# Ranking nanobody variants against 3'-phosphatase, 5'-polynucleotide kinase

The target is 3'-phosphatase, 5'-polynucleotide kinase.

Target sequence: MSAENSGGLVNYYLVEVKHPQREEQPPYQAECEDIIEALELNFDEANIFKEIWRTARARQGTKKEGNTVLRAAQKIAHYASRILKRAQRNA

Starting nanobody, numbered sequentially along the chain: QLQLVESGGGLVQAGGSMRLSCAASGFGGILSIGWHRQAPGKQRELVAKIFFEDPLYDDSVKGRFTISRDNTKNTVYLQMNSLKVEDTAVYYCAAWGYSDPGNSRYWGQGTQVTVSS

Co-folded model of the target and the binder:
Amino acid sequence: MSAENSGGLVNYYLVEVKHPQREEQPPYQAECEDIIEALELNFDEANIFKEIWRTARARQGTKKEGNTVLRAAQKIAHYASRILKRAQRNA
Amino acid sequence: QLQLVESGGGLVQAGGSMRLSCAASGFGGILSIGWHRQAPGKQRELVAKIFFEDPLYDDSVKGRFTISRDNTKNTVYLQMNSLKVEDTAVYYCAAWGYSDPGNSRYWGQGTQVTVSS
């Protein structure tokens, strides 16, 4: 019987963790949304994280159709600017 | 107050179609919104979701179900075609997104879908 995957989510939002830091932890599939939820990322942070994730997966050969490096970089810069402005107001 | 309200469920014959709606209110931003289902005696399972702009589907419903979102009404829809008896379940809308003070997954009350042979 095949190993169960995460239930049909598109491949570019999954990555295999081949060498977990905990030796007793076997290799596992990590889901982008699970990490966003576990870290309790806010909207701006989650958008940056998702763009980095998708860009990294594209370099590994798992690419979302229509995604470009330029578009991803533009989105990252946009949300990073929002984070910076919030930090400056609270400083 | 944050709220997810499902509608559209009911009884349908196998091979038929049904459309579910989920109206979201009170959210500051939604990162993921979609549908889970729970059949009697089984665990709740993901059916379909929109993660940011991407529709994502469980393999068991690909090609039969279509999820869509109307941002002007803050509503997500699940079009269910070629329904099978095994699609019988309570369907829950679920959303995860920014809300002050934190990020939490929210669930609707559920709507029953019953597919008869």

Every structure here is a computed model of target and binder, and every binding outcome is a prediction rather than a measurement.

## Round 1: L56Q/Y98W

The L56Q/Y98W variant brings no predicted gain or loss in binding. In the binder's CDR2, L56 rests against target V10, whereas the more polar glutamine lies against the neighboring L9. In CDR3, tryptophan keeps the contact that Y98 makes with target N42 and extends it to F43. Binder D54 also gains a hydrogen bond to target Y12. These added contacts bring no net benefit, so the starting design remains the running best.

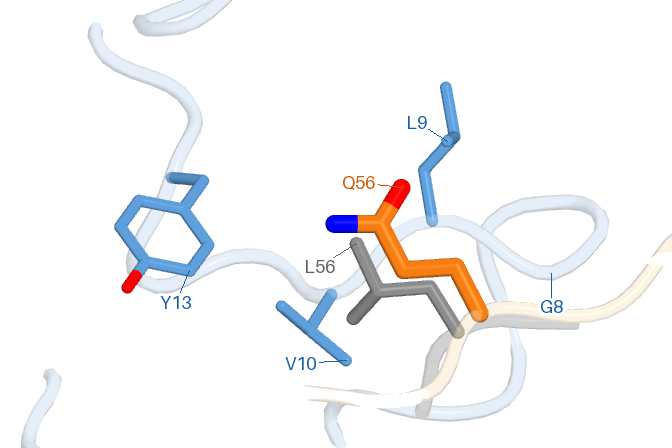
L56Q beside target G8, L9, V10 and Y13, with the old side chain in gray, the new one in orange and target residues in blue. Only one of the repeated predictions is pictured each time, with dashes for its possible hydrogen bonds; the text follows the consensus of the predictions, so the two can differ.

## Round 2: P101E/N103S

The P101E/N103S variant shows far better predicted binding. Neither proline nor glutamate at CDR3 position 101 makes a lasting target contact. Binder N103 hydrogen-bonds to the backbone of target L41, while the shorter serine only grazes target E40 in this model.

Elsewhere, binder Y98 picks up a hydrogen bond to that L41 backbone, binder L31 replaces W96 against target I36, and binder F51 reaches target K50. The loop may be seating more comfortably, though neither mutation can be credited alone. Both are carried forward.

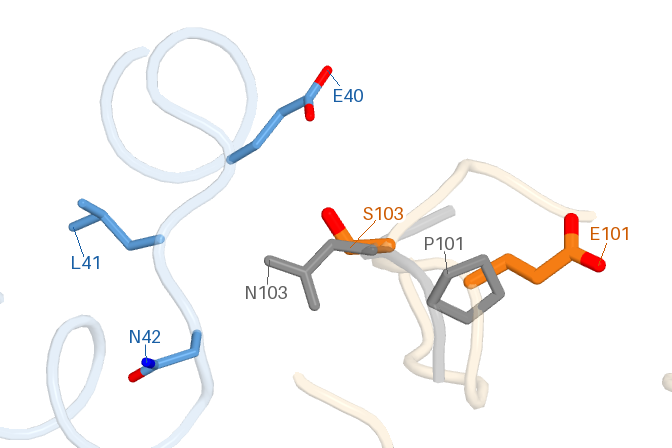
P101E/N103S with target E40, L41 and N42.

## Round 3: W96L

The W96L variant probably binds the target better, according to the models. In the running best, W96 of CDR3 leans only on target E37. Leucine lies against E33, I36 and E37, all on one target helix, which suggests that a compact, branched side chain fits this surface better than a broad ring.

Binder L31 moves from target I36 to F43 and A46, and binder D100 gains a backbone hydrogen bond to target N42, while binder Y98 lets go of target L41 and N42. W96L joins the running best.

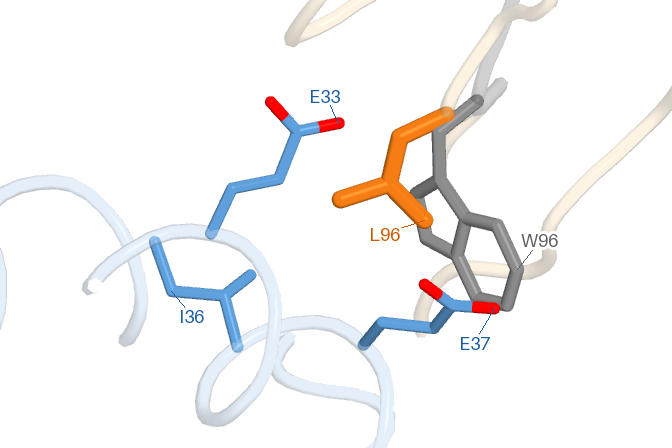
W96L with target E33, I36 and E37.

## Round 4: G29H/Y98A

The predicted affinity of the G29H/Y98A variant, set against the running best, comes out ahead. In CDR1, G29 has no stable contact, but histidine reaches target F43. In CDR3, alanine still touches that same F43 despite losing the tyrosine ring.

Binder S99 now forms a backbone-to-backbone hydrogen bond with target F43, and binder D100 gains a salt bridge to target R82, although it also nears the like-charged target D44. Less bulk at position 98 may let the loop settle closer, but the two mutations are not tested separately. Both are kept.

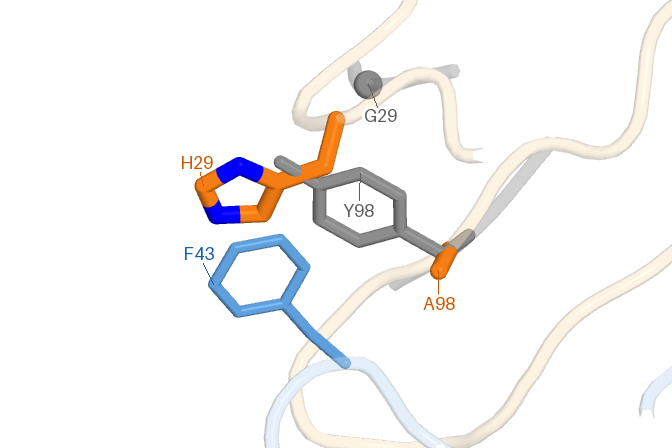
G29H/Y98A with target F43.

## Round 5: R105Y

The R105Y variant is one to drop, as it is predicted to bind worse. R105 in CDR3 forms salt bridges with target E33 and E37 and also lies along E37. Tyrosine preserves the packing against E37 but has no charge to pair with either glutamate. The likely lesson is that this acidic face of the helix rewards a positive charge at position 105.

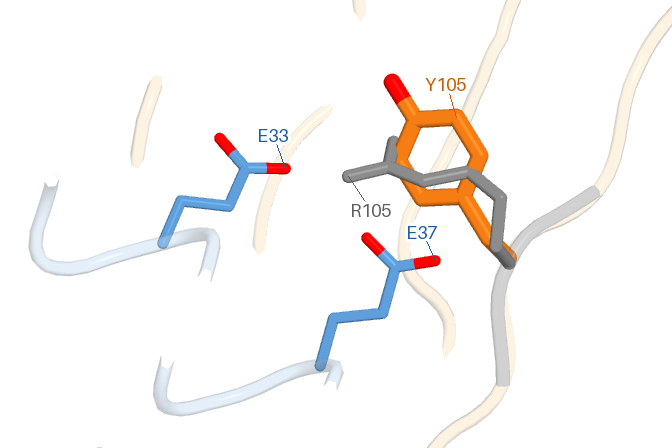
R105Y with target E33 and E37.

## Round 6: Y57F

The Y57F variant shows essentially unchanged binding in the prediction. Y57 in CDR2 only brushes target G7, G8 and L9. Without the hydroxyl, the ring settles against target N5 and S6, nearer the N terminus. Exchanging one contact for another along this possibly flexible stretch seems to matter little, and the running best keeps Y57.

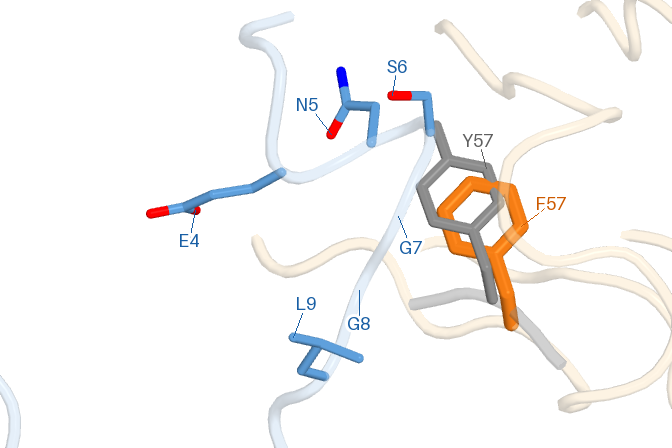
Y57F with target residues E4 through L9.

## Round 7: P55I/Y57L

The P55I/Y57L variant is expected to bind about as well as the running best. In CDR2, P55 skims target V10, and isoleucine makes an equally faint contact with target S6. Leucine at binder position 57 loses the tyrosine's light touch on target G7 through L9. Neither the rigid proline nor the aromatic ring appears essential, and neither mutation is kept.

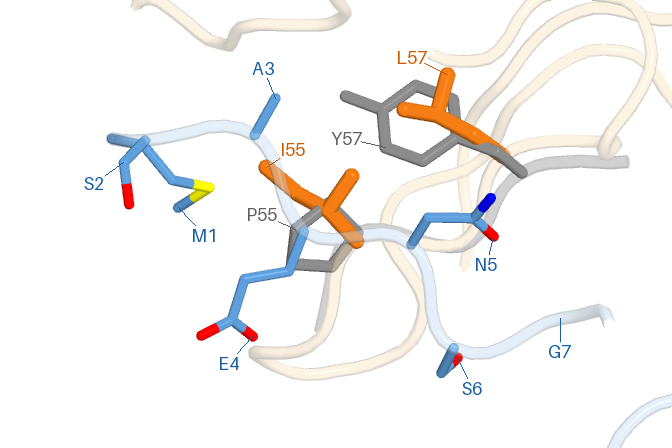
P55I/Y57L with target residues M1 through G7.

## Round 8: S99T/D100S

In computed affinity, the S99T/D100S variant comes out even with the running best. Serine at CDR3 position 100 gives up the aspartate's salt bridges to target R82 and R86, but also removes a negative charge from beside target D44, so the effects may offset each other. The backbone hydrogen bonds from binder 99 to target F43 and from binder 100 to target N42 survive. The running best stays as it is.

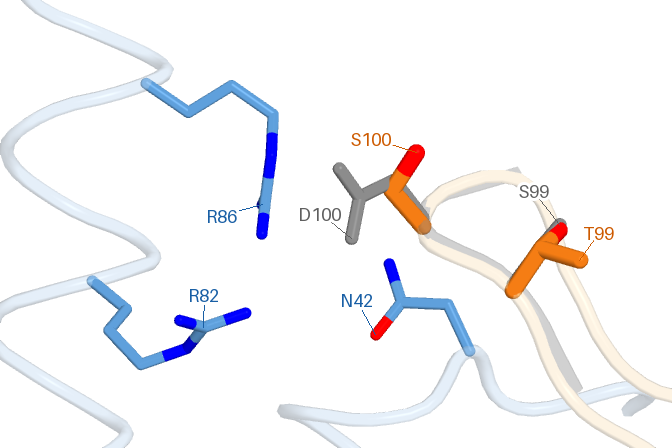
S99T/D100S with target N42, R82 and R86.

## Round 9: G102R

The G102R variant is neither a gain nor a loss in modeled binding. G102 in CDR3 sits at the fringe of target E40, L41 and N42, and arginine adds a salt bridge to E40. A charge pair may earn little when it must displace water and restrain a long side chain, which could be the case here. G102 stays.

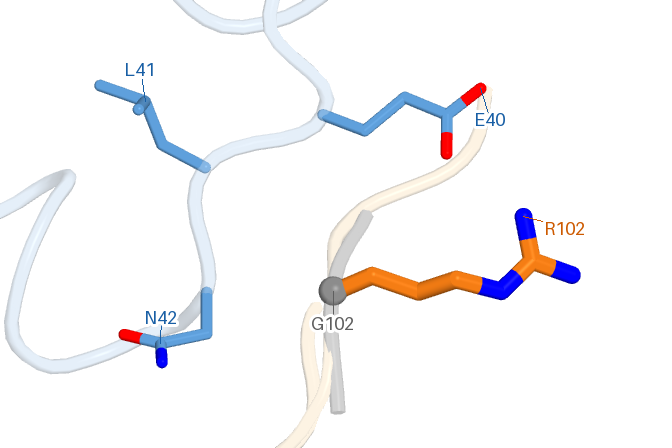
G102R with target E40, L41 and N42.

## Round 10: L56Y

The L56Y variant shows much the same predicted binding. L56 in CDR2 nestles against target V10 and Y13, whereas the larger tyrosine finds no consistent partner. Binder D54 also loses its salt bridge to target K64. The contacts do not explain why these losses are tolerated. The running best retains L56.

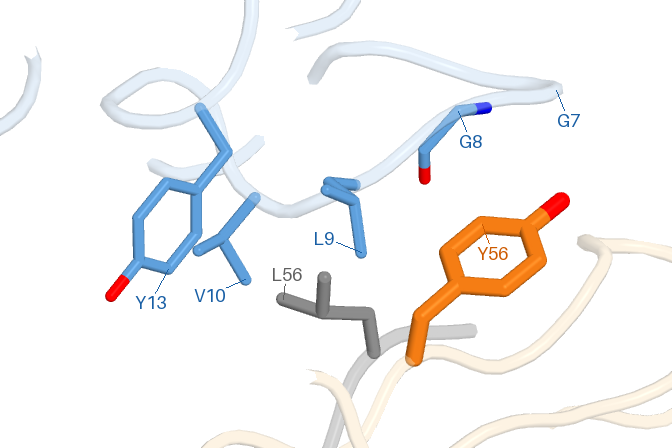
L56Y with target G7, G8, L9, V10 and Y13.

## Round 11: S99N

The S99N variant probably binds the target about equally, going by the models. Serine and asparagine at this CDR3 position make the same main-chain hydrogen bond with target F43, as threonine does in round 8. That bond uses no side-chain atoms, which plausibly explains why all three serve. S99N is not carried forward.

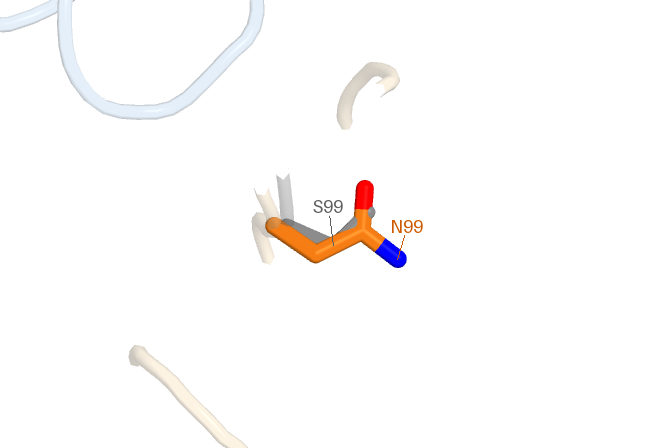
S99N, with no target residue near enough to be drawn.

## Round 12: H29R

Set against the running best, the predicted affinity of the H29R variant comes out level. Arginine in CDR1 lies against target F43 just as histidine does, but it also brings a positive charge close to target R82. The preserved contact suggests that position 29 needs no ring to cover F43, and any repulsion seems tolerable. H29 remains.

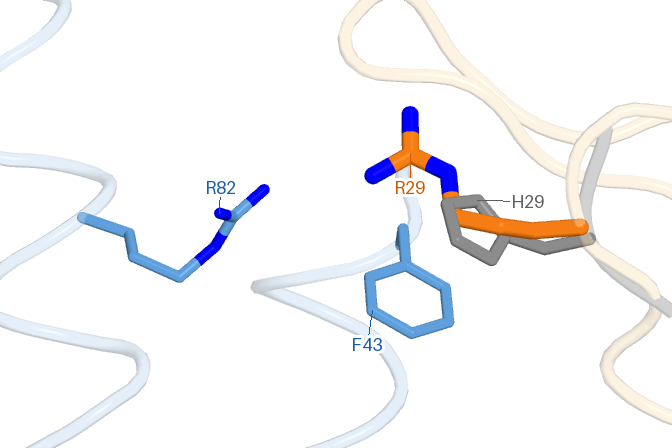
H29R with target F43 and R82.

## Round 13: G97V/S99T

The G97V/S99T variant offers no gain and no loss in predicted binding. Position 97 in CDR3 has no lasting target contact as either glycine or valine, and binder T99 keeps the backbone bond to target F43. The salt bridge between binder D54 and target K64 disappears, again without evident cost, which suggests that it contributes little. Neither mutation is adopted.

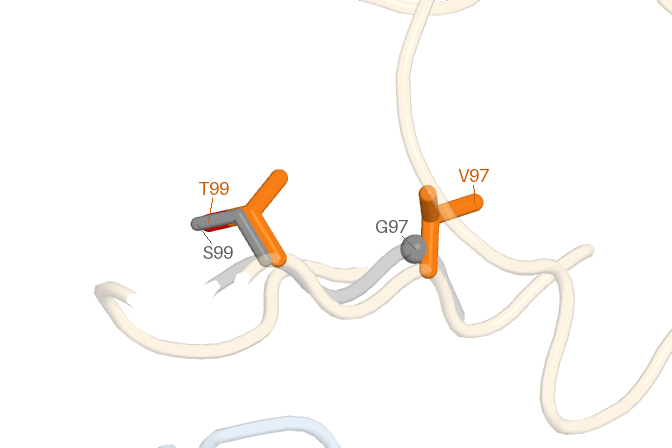
G97V/S99T, with no target residue close enough to show.

## Round 14: F51W/F52G

The F51W/F52G variant shows far poorer predicted binding. These adjacent CDR2 phenylalanines cover a broad patch: F51 fits among target Y13, C32, E33, I36 and K50, while F52 lies over target A46, N47 and K50.

Tryptophan keeps most of the position 51 contacts and adds a backbone hydrogen bond to target K50, but loses C32. Glycine at 52 leaves only a faint touch on K50. Removing that ring is a plausible cause, though the bulkier tryptophan may share the blame. Both mutations are discarded.

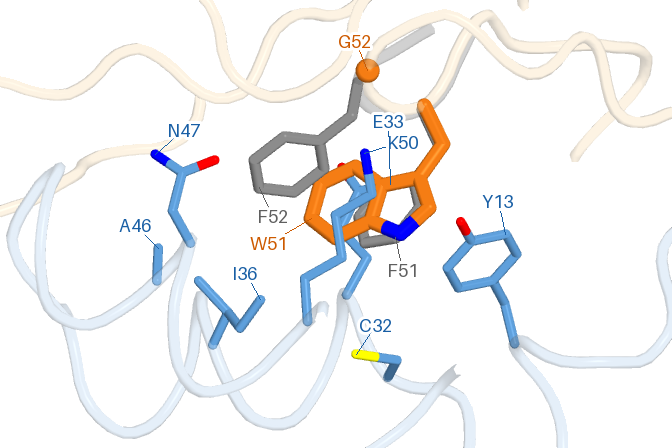
F51W/F52G with target Y13, C32, E33, I36, A46, N47 and K50.

## Round 15: F51Y/P55R

The F51Y/P55R variant is expected to bind the target worse. Tyrosine at CDR2 position 51 hydrogen-bonds to the backbone of target E33 and still meets Y13, but loses the phenylalanine's contacts with C32, I36 and K50. Binder R55 has no steady partner, where proline grazes target V10.

Binder F52 gains contact with target I36, and binder D54 bonds to target Y12. However, binder K49 loses its salt bridge to target E31, and binder E53 nears the like-charged target E51. The added hydroxyl may unseat the ring, although P55R could also contribute. Neither is kept.

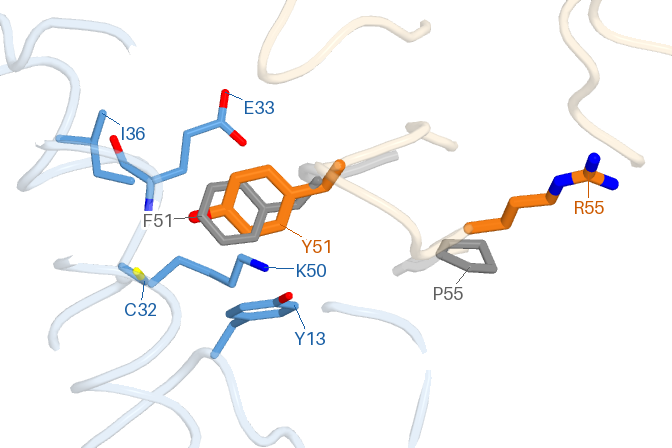
F51Y/P55R with target Y13, C32, E33, I36 and K50.

## Round 16: L96R/S103T

The computed affinity of the L96R/S103T variant comes out far behind the running best. Arginine at CDR3 position 96 forms salt bridges with target E33 and E37 but loses the leucine's contact with I36. Binder R105 no longer lies along target E37, and binder L31 leaves target A46.

In the running best, S103 makes backbone hydrogen bonds with target E40 and L41, while threonine holds only L41. One reading is that charge pairs cannot replace the nonpolar fit at 96, especially when binder R105 already engages the same glutamates. S103T may add to the loss, and both mutations are set aside.

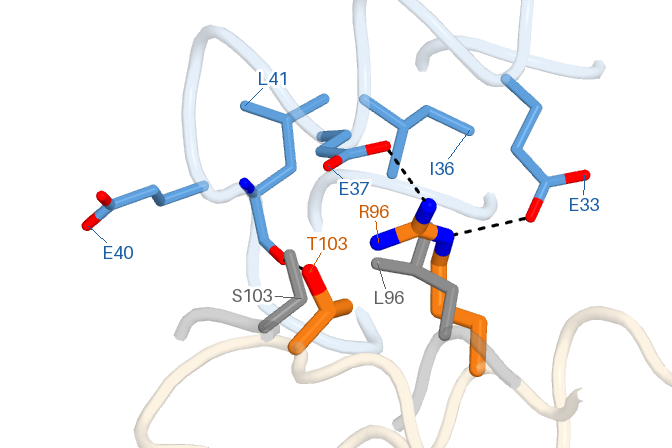
L96R/S103T with target E33, I36, E37, E40 and L41.

## Round 17: F51G

The F51G variant is one to drop, with far worse predicted binding. Removing this CDR2 ring erases its packing against target Y13, C32, E33, I36 and K50, and glycine offers only backbone hydrogen bonds to Y13 and K50.

The binder also shifts on the target. Its F52 leaves target A46 and N47 for Y12, and its D54 loses the hydrogen bond to target Y13. New contacts from binder L31 and K49 do not compensate. Since this mutation stands alone, it gives the clearest evidence that F51 anchors the modeled interface.

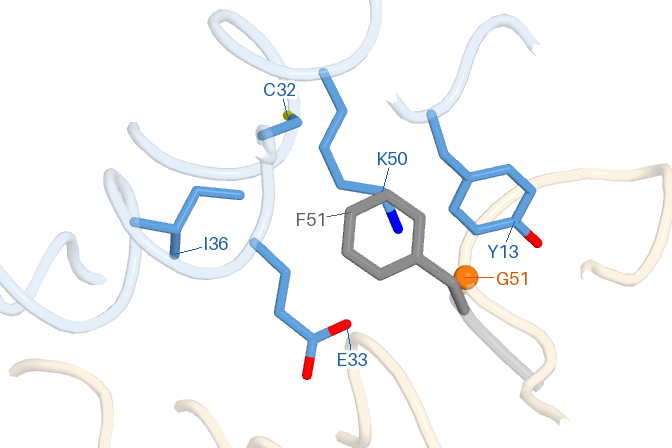
F51G with target Y13, C32, E33, I36 and K50.

## Round 18: D100Y

The D100Y variant shows about the same predicted binding. Tyrosine in CDR3 trades the aspartate's salt bridges to target R82 and R86 for packing against F43, D44, R82 and R86, plus a hydrogen bond to R82. Aspartate, serine and tyrosine all keep the backbone bond to target N42, which may matter more than the side chain. D100 stays.

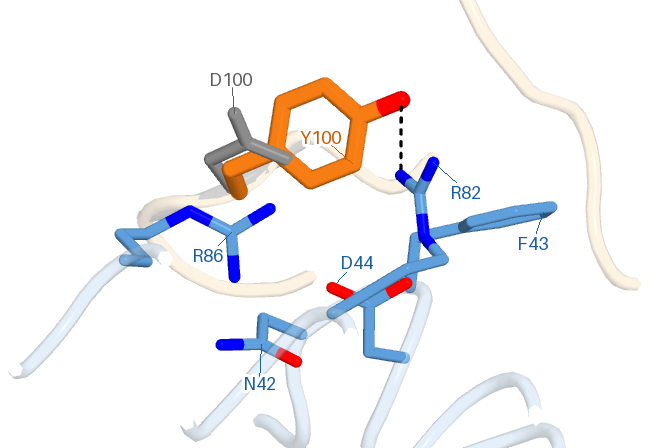
D100Y with target N42, F43, D44, R82 and R86.

## The design with G29H/W96L/Y98A/P101E/N103S

The overall best carries the mutations from rounds 2, 3 and 4. It is predicted to bind far better than the start, and its interface is modeled with confidence.

Final sequence: QLQLVESGGGLVQAGGSMRLSCAASGFGHILSIGWHRQAPGKQRELVAKIFFEDPLYDDSVKGRFTISRDNTKNTVYLQMNSLKVEDTAVYYCAALGASDEGSSRYWGQGTQVTVSS

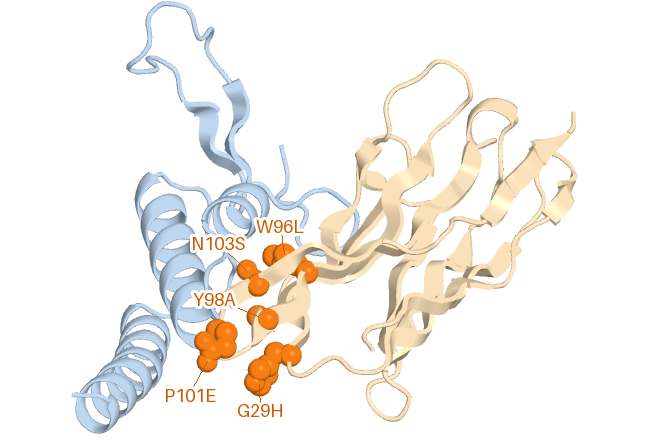
The whole final complex, with the target in pale blue, the binder in pale orange and the side chains that differ from the start as orange spheres.

## What this target wants from a binder

The predictions favor a nonpolar core around target I36, with phenylalanine at binder position 51 and a compact leucine at 96. Binder F52 and L31 extend that surface onto the target helix bearing A46. Beside the core, the models prefer arginine at binder 105, paired with target E33 and E37. Binder S32 and K49 also engage E33, though neither is varied.

Around target F43, the favored combination is histidine or arginine at binder 29 with a small alanine at 98. CDR3 follows target E40 through F43 largely by backbone hydrogen bonds, and binder E101 and S103 are favored as a pair. Binder positions 55 to 57, 97, 99, 100 and 102 each accept a substitution without predicted gain.

The predictions argue against removing the ring at binder 51 or the charge at 105. They also disfavor F51W/F52G, F51Y/P55R and L96R/S103T, each of which gains a hydrogen bond or salt bridge while giving up nonpolar contact in the core.